The binder covered a patch of the Veg protein made of strands, a loop and a neighboring helix, where hydrophobic side chains lay among polar and charged ones. It was a 94-residue minibinder, and it met this surface with its first and third helices.

Target sequence: MAKSILEIKQELEGRVGQRVLVTAQAGRKRVAKHHGVLSKTYPAIFVVHVNEGQGQISRISYSYTDLLTQNISIDFEDEEAQA

Starting binder sequence: SAAQRAEEREVKRMYKINLYRFLRNARRLLREKRAAVGETDFVRSSAEALRGISGAVAGFARSIRDPDAPYDASVRRATAIAEKQLRLILRLQQ

Predicted starting complex, target first:
């Protein structure tokens, strides 16, 4: 396993407020991609505010284990923001 | 405070949603393993583990219907179930 739950949690805690792309498995040969903002972390889950389109914003929660099992992946769109 | 308790109830609800989503993933992986290797002893034991976990998720869901269910106990219970789910999913992915 390349990362632990603690490492994943620590990384996310440091990036609260950043824009994210969450890629989730949606079925055979399908992925769902969600653009949002990492809004908050909790002991075992984190929350992303996702723009659903049509002016709708929704809260989607994921567990840190979803990242460990690669059921989802998360990319920070503000990746490597300049100092 | 009332705002803190409202947030705690929402977090408990979010744990429930995530435990059921993990169940769906585990069921999918079991179906895929069964299709690949047939009804081996590994598949049968994994199915039994999945049924046990499914019962635990349902029990958790019932326990938090009480909006005053203790937050820390609920988080510990959800975390223990998630750990079992993680172990099963990792077995099914090998």
């Amino acid at each position: 396993m390349a990362k632990s739950i603690l490492e994943i949690k620590q990384e996310l805690e440091g990036r609260v407020g950043q824009r994210v792309l969450v890629t989730a498995q949606a079925g055979r040969k399908r992925v769902a991609k969600h653009h949002g903002v990492l809004s908050k972390t909790y002991p075992a889950i984190f929350v992303v505010h996702v723009n659903e389109g049509q002016g709708q914003i929704s809260r989607i929660s994921y567990s840190y284990t979803d990242l460990l099992t690669q059921n989802i992946s998360i990319d920070f769109e503000d990746e490597e923001a300049q100092a | 405070s009332a705002a803190q308790r409202a947030e705690e109830r929402e977090v408990k609800r979010m744990y429930k949603i995530n435990l059921y989503r993990f169940l769906r993933n585990a069921r999918r992986l079991l179906r895929e393993k069964r299709a690949a290797v047939g009804e081996t002893d590994f598949v049968r034991s994994s199915a039994e583990a999945l049924r046990g976990i499914s019962g635990a998720v349902a029990g958790f869901a019932r326990s938090i219907r009480d909006p005053d269910a203790p937050y820390d106990a609920s988080v510990r219970r959800a975390t223990a179930i998630a750990e079992k789910q993680l172990r099963l999913i990792l077995r099914l992915q090998q």

All structures and binding effects described here were computed, not measured. Each variant was made from the running best, initially the starting design, and compared with it.

## Variant 1: positions 10 and 21

Carrying glutamate 10 to aspartate and arginine 21 to glutamate, the binder was predicted to bind worse than the running best. On helix 1, Glu10 had only grazed target Arg59, while Arg21 had formed a salt bridge with target Asp66. Placing a negative charge opposite that aspartate may have been costly, but the variant could not be placed reliably on the target, and neither mutation was tested alone.

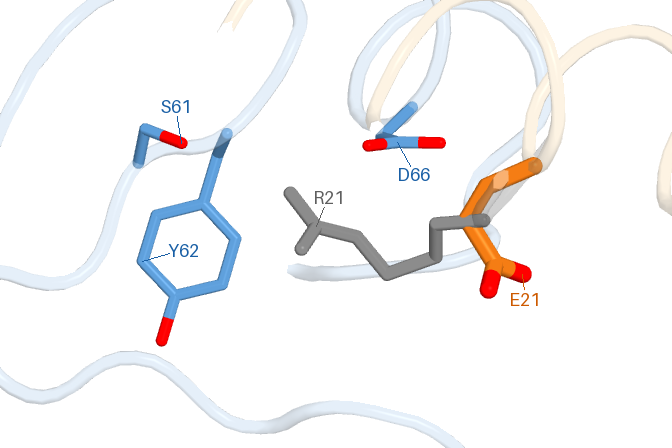
Arginine 21 to glutamate near target Ser61, Tyr62 and Asp66, with the old side chain gray, the new one orange and target residues blue. Each close-up shows one of several predicted models, with close polar atoms joined by dashes; the text counts only contacts that most of the models share.

## Variant 2: positions 15 and 21

In terms of predicted binding, tyrosine 15 to aspartate with arginine 21 to alanine made the binder inferior to the running best. Tyr15, on helix 1, had hydrogen bonded to the backbone of target Ala44 and rested against Ala44 and Ile45. No dependable complex emerged. Losing either the ring or the arginine could have been responsible.

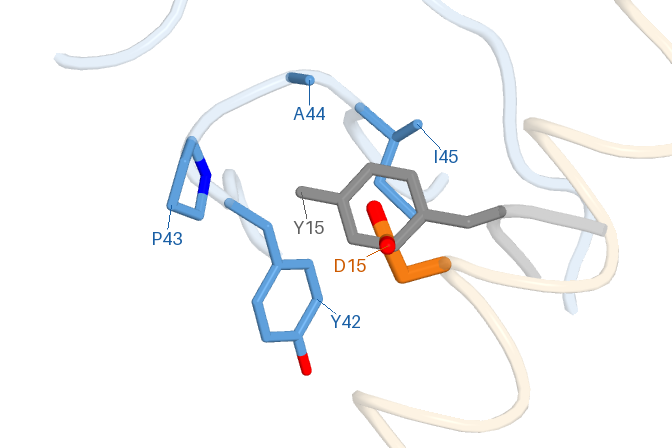
Tyrosine 15 to aspartate near target Tyr42, Pro43, Ala44 and Ile45, with the variant laid onto the earlier pose.

## Variant 3: position 21

The computed effect of arginine 21 to phenylalanine on binding was strongly detrimental. Phenylalanine could not reproduce the salt bridge to target Asp66, and a bulky nonpolar ring probably suited this polar spot poorly. The binding mode was too uncertain to show where the ring went.

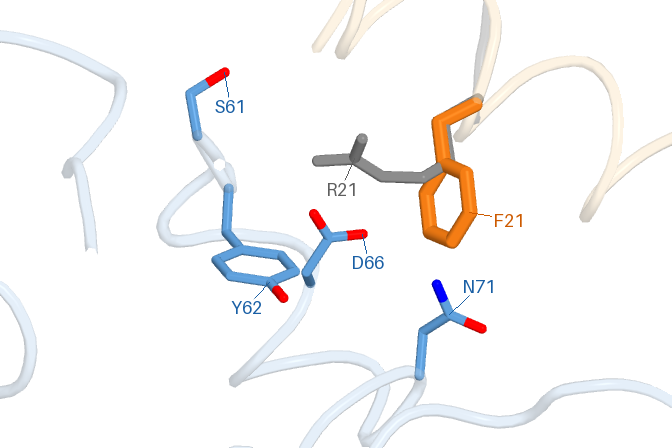
Arginine 21 to phenylalanine near target Ser61, Tyr62, Asp66 and Asn71, with the variant laid onto the earlier pose.

## Variant 4: position 7

The glutamate 7 to leucine variant, assessed against the target, showed a loss in predicted affinity. Early in helix 1, Glu7 had paired with target Lys40 and hydrogen bonded to target Tyr42. A leucine side chain can do neither, which may explain the loss, although its placement was unresolved.

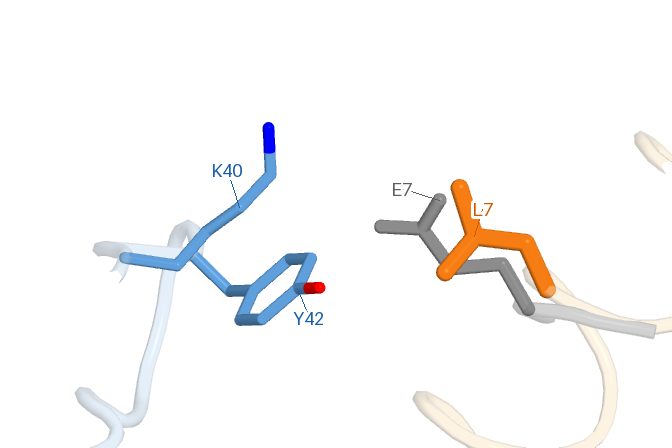
Glutamate 7 to leucine beside target Lys40 and Tyr42.

## Variant 5: position 15

With tyrosine 15 to phenylalanine, the binder was expected to bind less well than the running best. This kept the ring and removed only the hydroxyl. There was no trustworthy pose to inspect, but the result suggested that the hydrogen bond to the backbone of target Ala44 mattered in addition to packing.

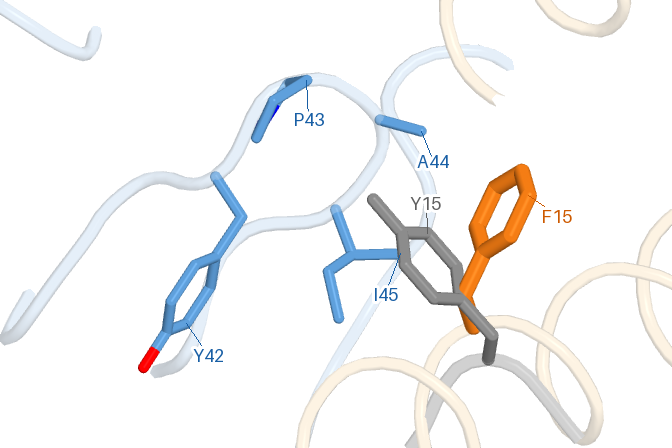
Tyrosine 15 to phenylalanine beside target Tyr42, Pro43, Ala44 and Ile45.

## Variant 6: position 25

For modelled binding, asparagine 25 to arginine made the binder superior to the running best. Asn25, farther along helix 1, had made no lasting contact. Arginine hydrogen bonded to both the backbone and side chain of target Thr69 and lay against Asn71, while binder Leu90 also gained contact with Thr69. A long side chain with several hydrogen bond donors apparently bridged a gap that asparagine could not. This became the running best.

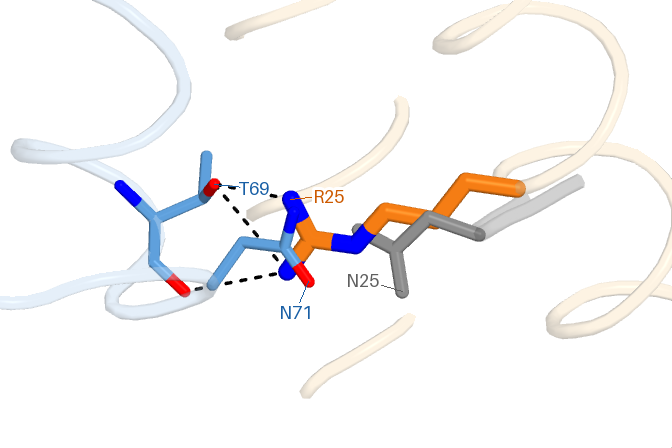
Asparagine 25 to arginine beside target Thr69 and Asn71.

## Variant 7: position 15

The effect of tyrosine 15 to aspartate on predicted binding was severely unfavorable. No convincing pose was found. Aspartate probably lacked the reach for the backbone of target Ala44, and it put a charge where a ring had covered nonpolar Ala44 and Ile45. Together with the phenylalanine result, this suggested that both ring and hydroxyl were useful.

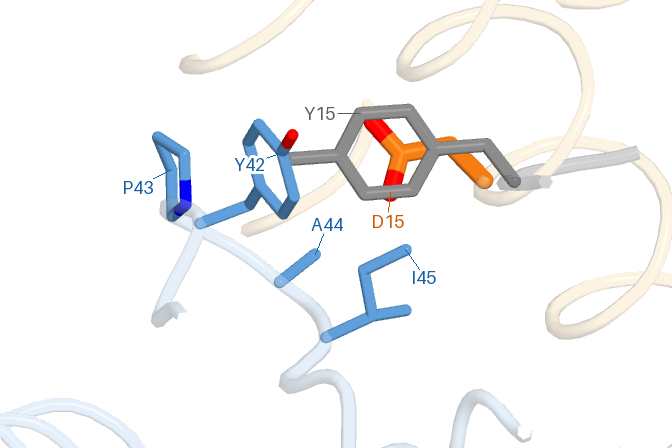
Tyrosine 15 to aspartate beside target Tyr42, Pro43, Ala44 and Ile45.

## Variant 8: positions 25 and 79

The variant with arginine 25 to glutamine and threonine 79 to methionine showed a large drop in computed affinity. Gln25 lost the hydrogen bonds to target Thr69 and only skimmed Asp66, Thr69 and Asn71. On helix 3, Met79 packed against target Pro43, whereas threonine had just brushed Ala44. The missing arginine bonds were the likelier cause, though a methionine penalty could not be excluded.

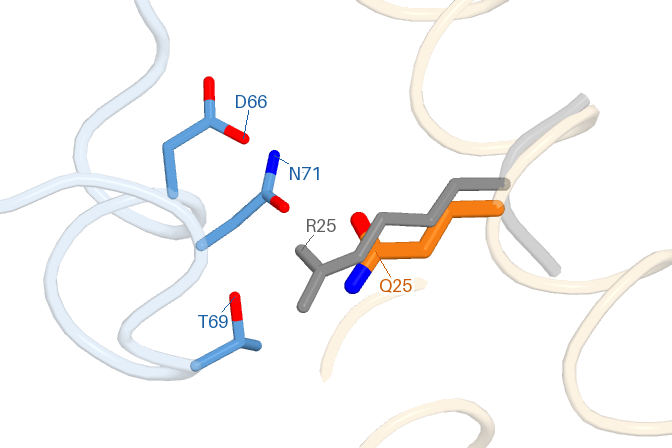
Arginine 25 to glutamine beside target Asp66, Thr69 and Asn71.

## Variant 9: position 22

Carrying phenylalanine 22 to isoleucine, the binder was predicted to bind better than the running best. Phe22, on helix 1, had leaned on target Thr65 and Asp66. Isoleucine sat against Ser63 and Thr65 instead, and the backbone of binder Ala82 gained a hydrogen bond to Thr65. The more compact side chain may have let helix 3 settle closer while still filling the space. It was carried forward alongside Arg25.

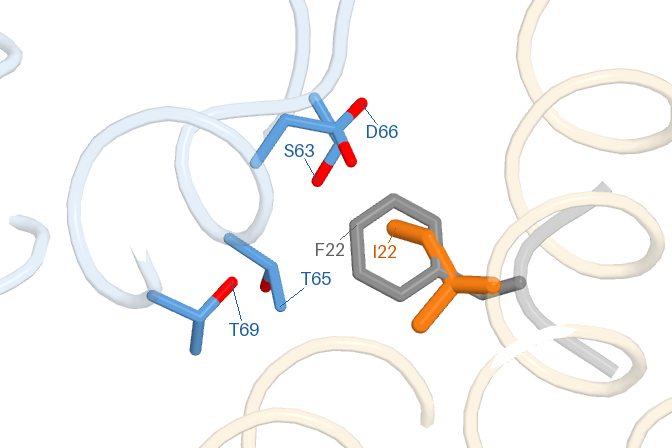
Phenylalanine 22 to isoleucine beside target Ser63, Thr65, Asp66 and Thr69.

## Variant 10: position 89

In terms of expected binding, isoleucine 89 to serine left the binder about on par with the running best. Most of this helix 3 residue's contact with target Thr69 disappeared, as did the hydrogen bonds from binder Arg25 to Thr69, while binder Asn18 gained contact with target Ser63. The contacts did not explain why these losses cost so little. Ile89 was retained.

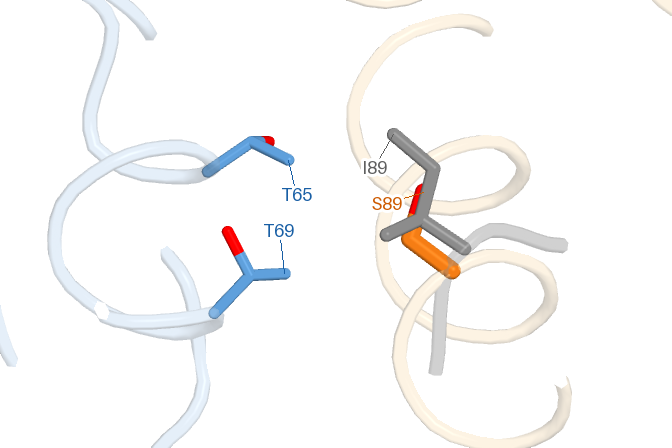
Isoleucine 89 to serine beside target Thr65 and Thr69.

## Variant 11: position 86

The modelled effect of leucine 86 to isoleucine on binding was detrimental. From helix 3, leucine had nestled against target Ile5, Thr65 and Leu68. Isoleucine no longer reached Leu68, and the hydrogen bond between binder Ala82 and target Thr65 was lost. The two side chains are equal in size, so branching nearer the backbone presumably made the poorer fit.

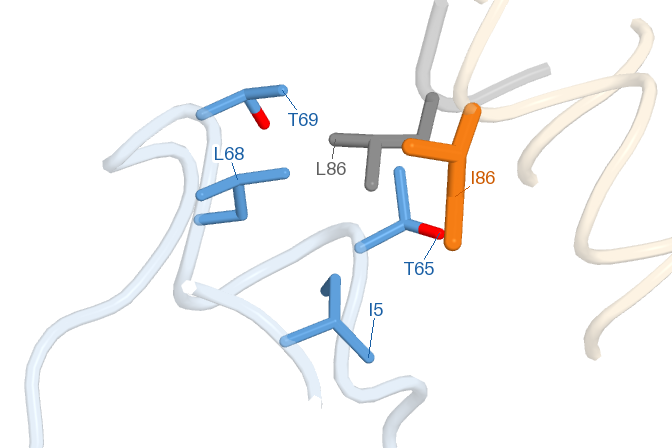
Leucine 86 to isoleucine beside target Ile5, Thr65, Leu68 and Thr69.

## Variant 12: position 22

The isoleucine 22 to valine variant gave a steep loss in predicted affinity. One carbon smaller, valine hardly reached target Ser63 and Thr65. Binder Glu83, Leu86 and Arg87 found new contacts, but binder Arg25, Val75 and Ala82 lost their links to the target's Thr69 backbone, Pro43 and Thr65, respectively. The size window seemed narrow, with phenylalanine too bulky and valine too small.

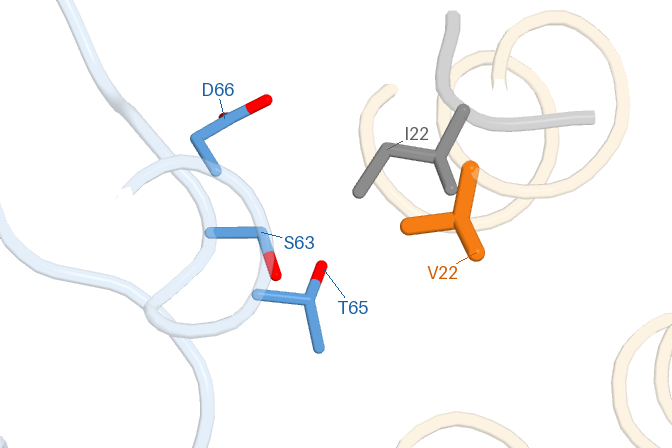
Isoleucine 22 to valine beside target Ser63, Thr65 and Asp66.

## Variant 13: position 7

With glutamate 7 to alanine, the binder was computed to bind far worse than the running best. Glu7 had been hydrogen bonding to target Tyr42 and, in this design, pairing with target Arg59. Alanine held on to neither. Binder Glu10 took over the salt bridge, but distant contacts with target Thr65 and Thr69 were lost. Like leucine, alanine probably removed a polar anchor that helped position the whole binder.

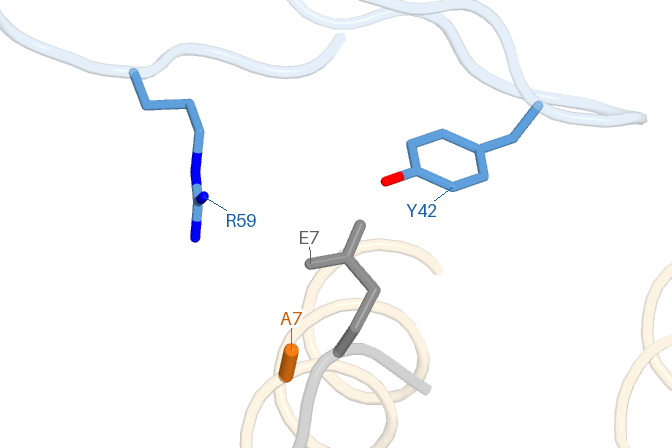
Glutamate 7 to alanine beside target Tyr42 and Arg59.

## Variant 14: position 21

As for predicted binding, arginine 21 to lysine made the binder far inferior to the running best. Arg21 now only brushed target Ser61, as did lysine, so local contacts did not explain the result. Elsewhere, new packing appeared on target Thr65 and Thr69, but binder Arg25 and Ala82 each lost a hydrogen bond and binder Val75 left target Pro43. Positive charge alone apparently could not replace arginine.

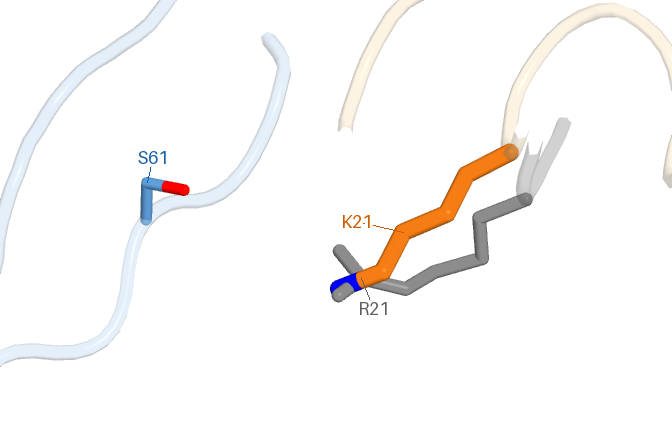
Arginine 21 to lysine beside target Ser61.

## Variant 15: position 25

The expected effect of arginine 25 to isoleucine on binding was unfavorable. Isoleucine still touched target Asn71, but its side chain could not hydrogen bond to Thr69. Binder Ala82 and Leu86 also lost contact with target Thr65, and binder Leu90 with Thr69. This supported the idea that the position needed both length and hydrogen bond donors.

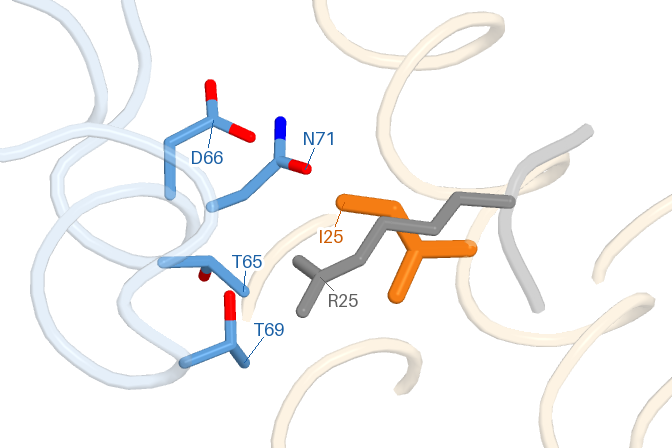
Arginine 25 to isoleucine beside target Thr65, Asp66, Thr69 and Asn71.

## Variant 16: positions 10 and 26

Combining glutamate 10 to glutamine with alanine 26 to threonine brought a large loss in modelled affinity. Glu10 had been at the fringe of target Arg59, and Ala26, also on helix 1, had no consistent target contact. Removing a charge near Arg59 might have mattered, but with no reliable pose the size of the loss went unexplained.

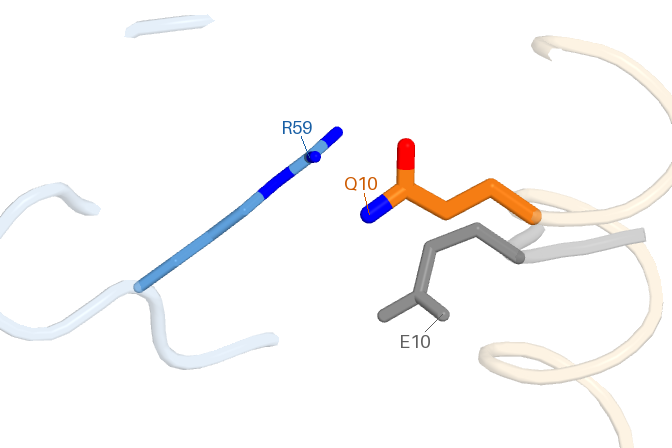
Glutamate 10 to glutamine beside target Arg59.

## Variant 17: position 93

Carrying glutamine 93 to alanine, the binder was predicted to bind more weakly than the running best. At the end of helix 3, Gln93 had hydrogen bonded to the backbone of target Thr69. Alanine made no stable contact, and the bond from binder Ala82 to target Thr65 also vanished. The glutamine may have pinned down the end of the helix.

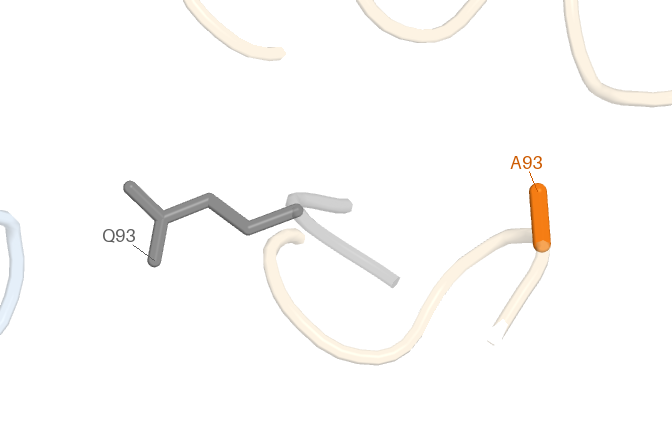
Glutamine 93 to alanine, with the old binder laid onto the new pose and no target residue close enough to be drawn.

## Variant 18: positions 10 and 79

In terms of computed binding, glutamate 10 to glutamine with threonine 79 to valine left the binder level with the running best. Gln10 lost the faint contact with target Arg59. Val79 packed against target Pro43, which threonine had only grazed. Binder Tyr15 moved its hydrogen bond and packing from target Ala44 to Pro43, and binder Met14 gained contact with target Tyr42. A gain and a loss may have cancelled, and the pair was not kept.

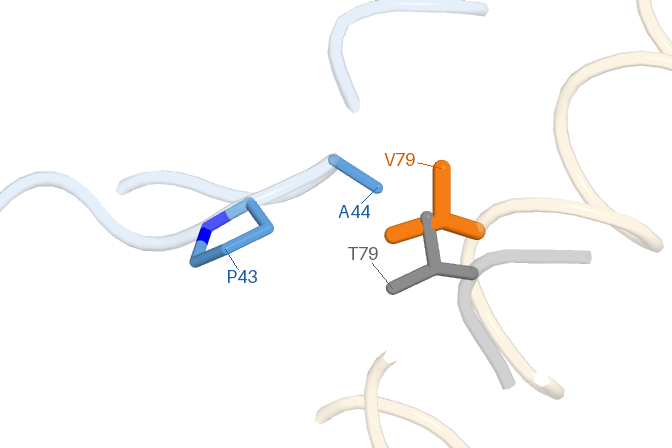
Threonine 79 to valine beside target Pro43 and Ala44.

## Variant 19: positions 26 and 79

The predicted effect of alanine 26 to threonine with threonine 79 to valine was favorable for binding. Thr26, like alanine, had no persistent target contact. Val79 again settled on target Pro43, with the same shifts in binder Tyr15 and Met14. Replacing a hydroxyl with a methyl group plausibly suited the nonpolar proline ring, this time with Glu10 intact. Neither mutation was tested alone, however, so Thr26 may have contributed indirectly. This became the running best.

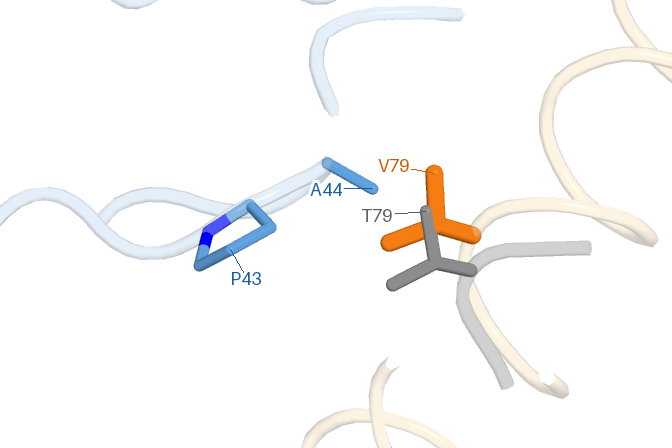
Threonine 79 to valine, from the variant that also carried Thr26, beside target Pro43 and Ala44.

## What this target wants from a binder

The best design overall carried phenylalanine 22 to isoleucine, asparagine 25 to arginine, alanine 26 to threonine and threonine 79 to valine. It was predicted to bind far better than the start, with a confidently modelled interface.

Final binder sequence: SAAQRAEEREVKRMYKINLYRILRRTRRLLREKRAAVGETDFVRSSAEALRGISGAVAGFARSIRDPDAPYDASVRRAVAIAEKQLRLILRLQQ

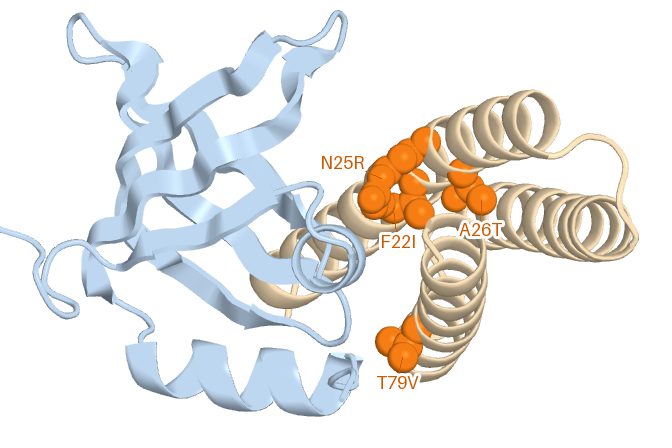
The whole final complex, with the target pale blue, the binder pale orange and side chains that differ from the start as orange spheres.

On binder helix 1, the predictions favored glutamate at 7 for target Tyr42 and nearby positive charges, tyrosine at 15 for the target's Pro43 loop, and isoleucine at 22 against target Ser63. They favored arginine at 21 and 25. In the final model, Arg21 bonded to the backbone of target Ser61, while Arg25 held target Thr69 and paired with Asp66. Binder Glu10 paired with target Arg59, though it was never mutated alone. Binder Val11, Met14 and Asn18 covered the target's strands but went untested.

On helix 3, the predictions favored leucine at 86 for target Ile5, Thr65 and Leu68, glutamine at 93 for the Thr69 backbone and, more tentatively, valine at 79 against Pro43. Position 89 tolerated serine. The backbone bond from binder Ala82 to target Thr65 disappeared in many variants with weaker predicted binding, making it a useful sign of good seating.

The predictions argued against nonpolar replacements at 7, 21 and 25, and against an acid at 15. They also disfavored seemingly conservative swaps: phenylalanine at 15, lysine at 21, valine at 22 and isoleucine at 86. On this surface, the exact reach, branching and hydrogen bonding of a side chain appeared to count as much as its general class.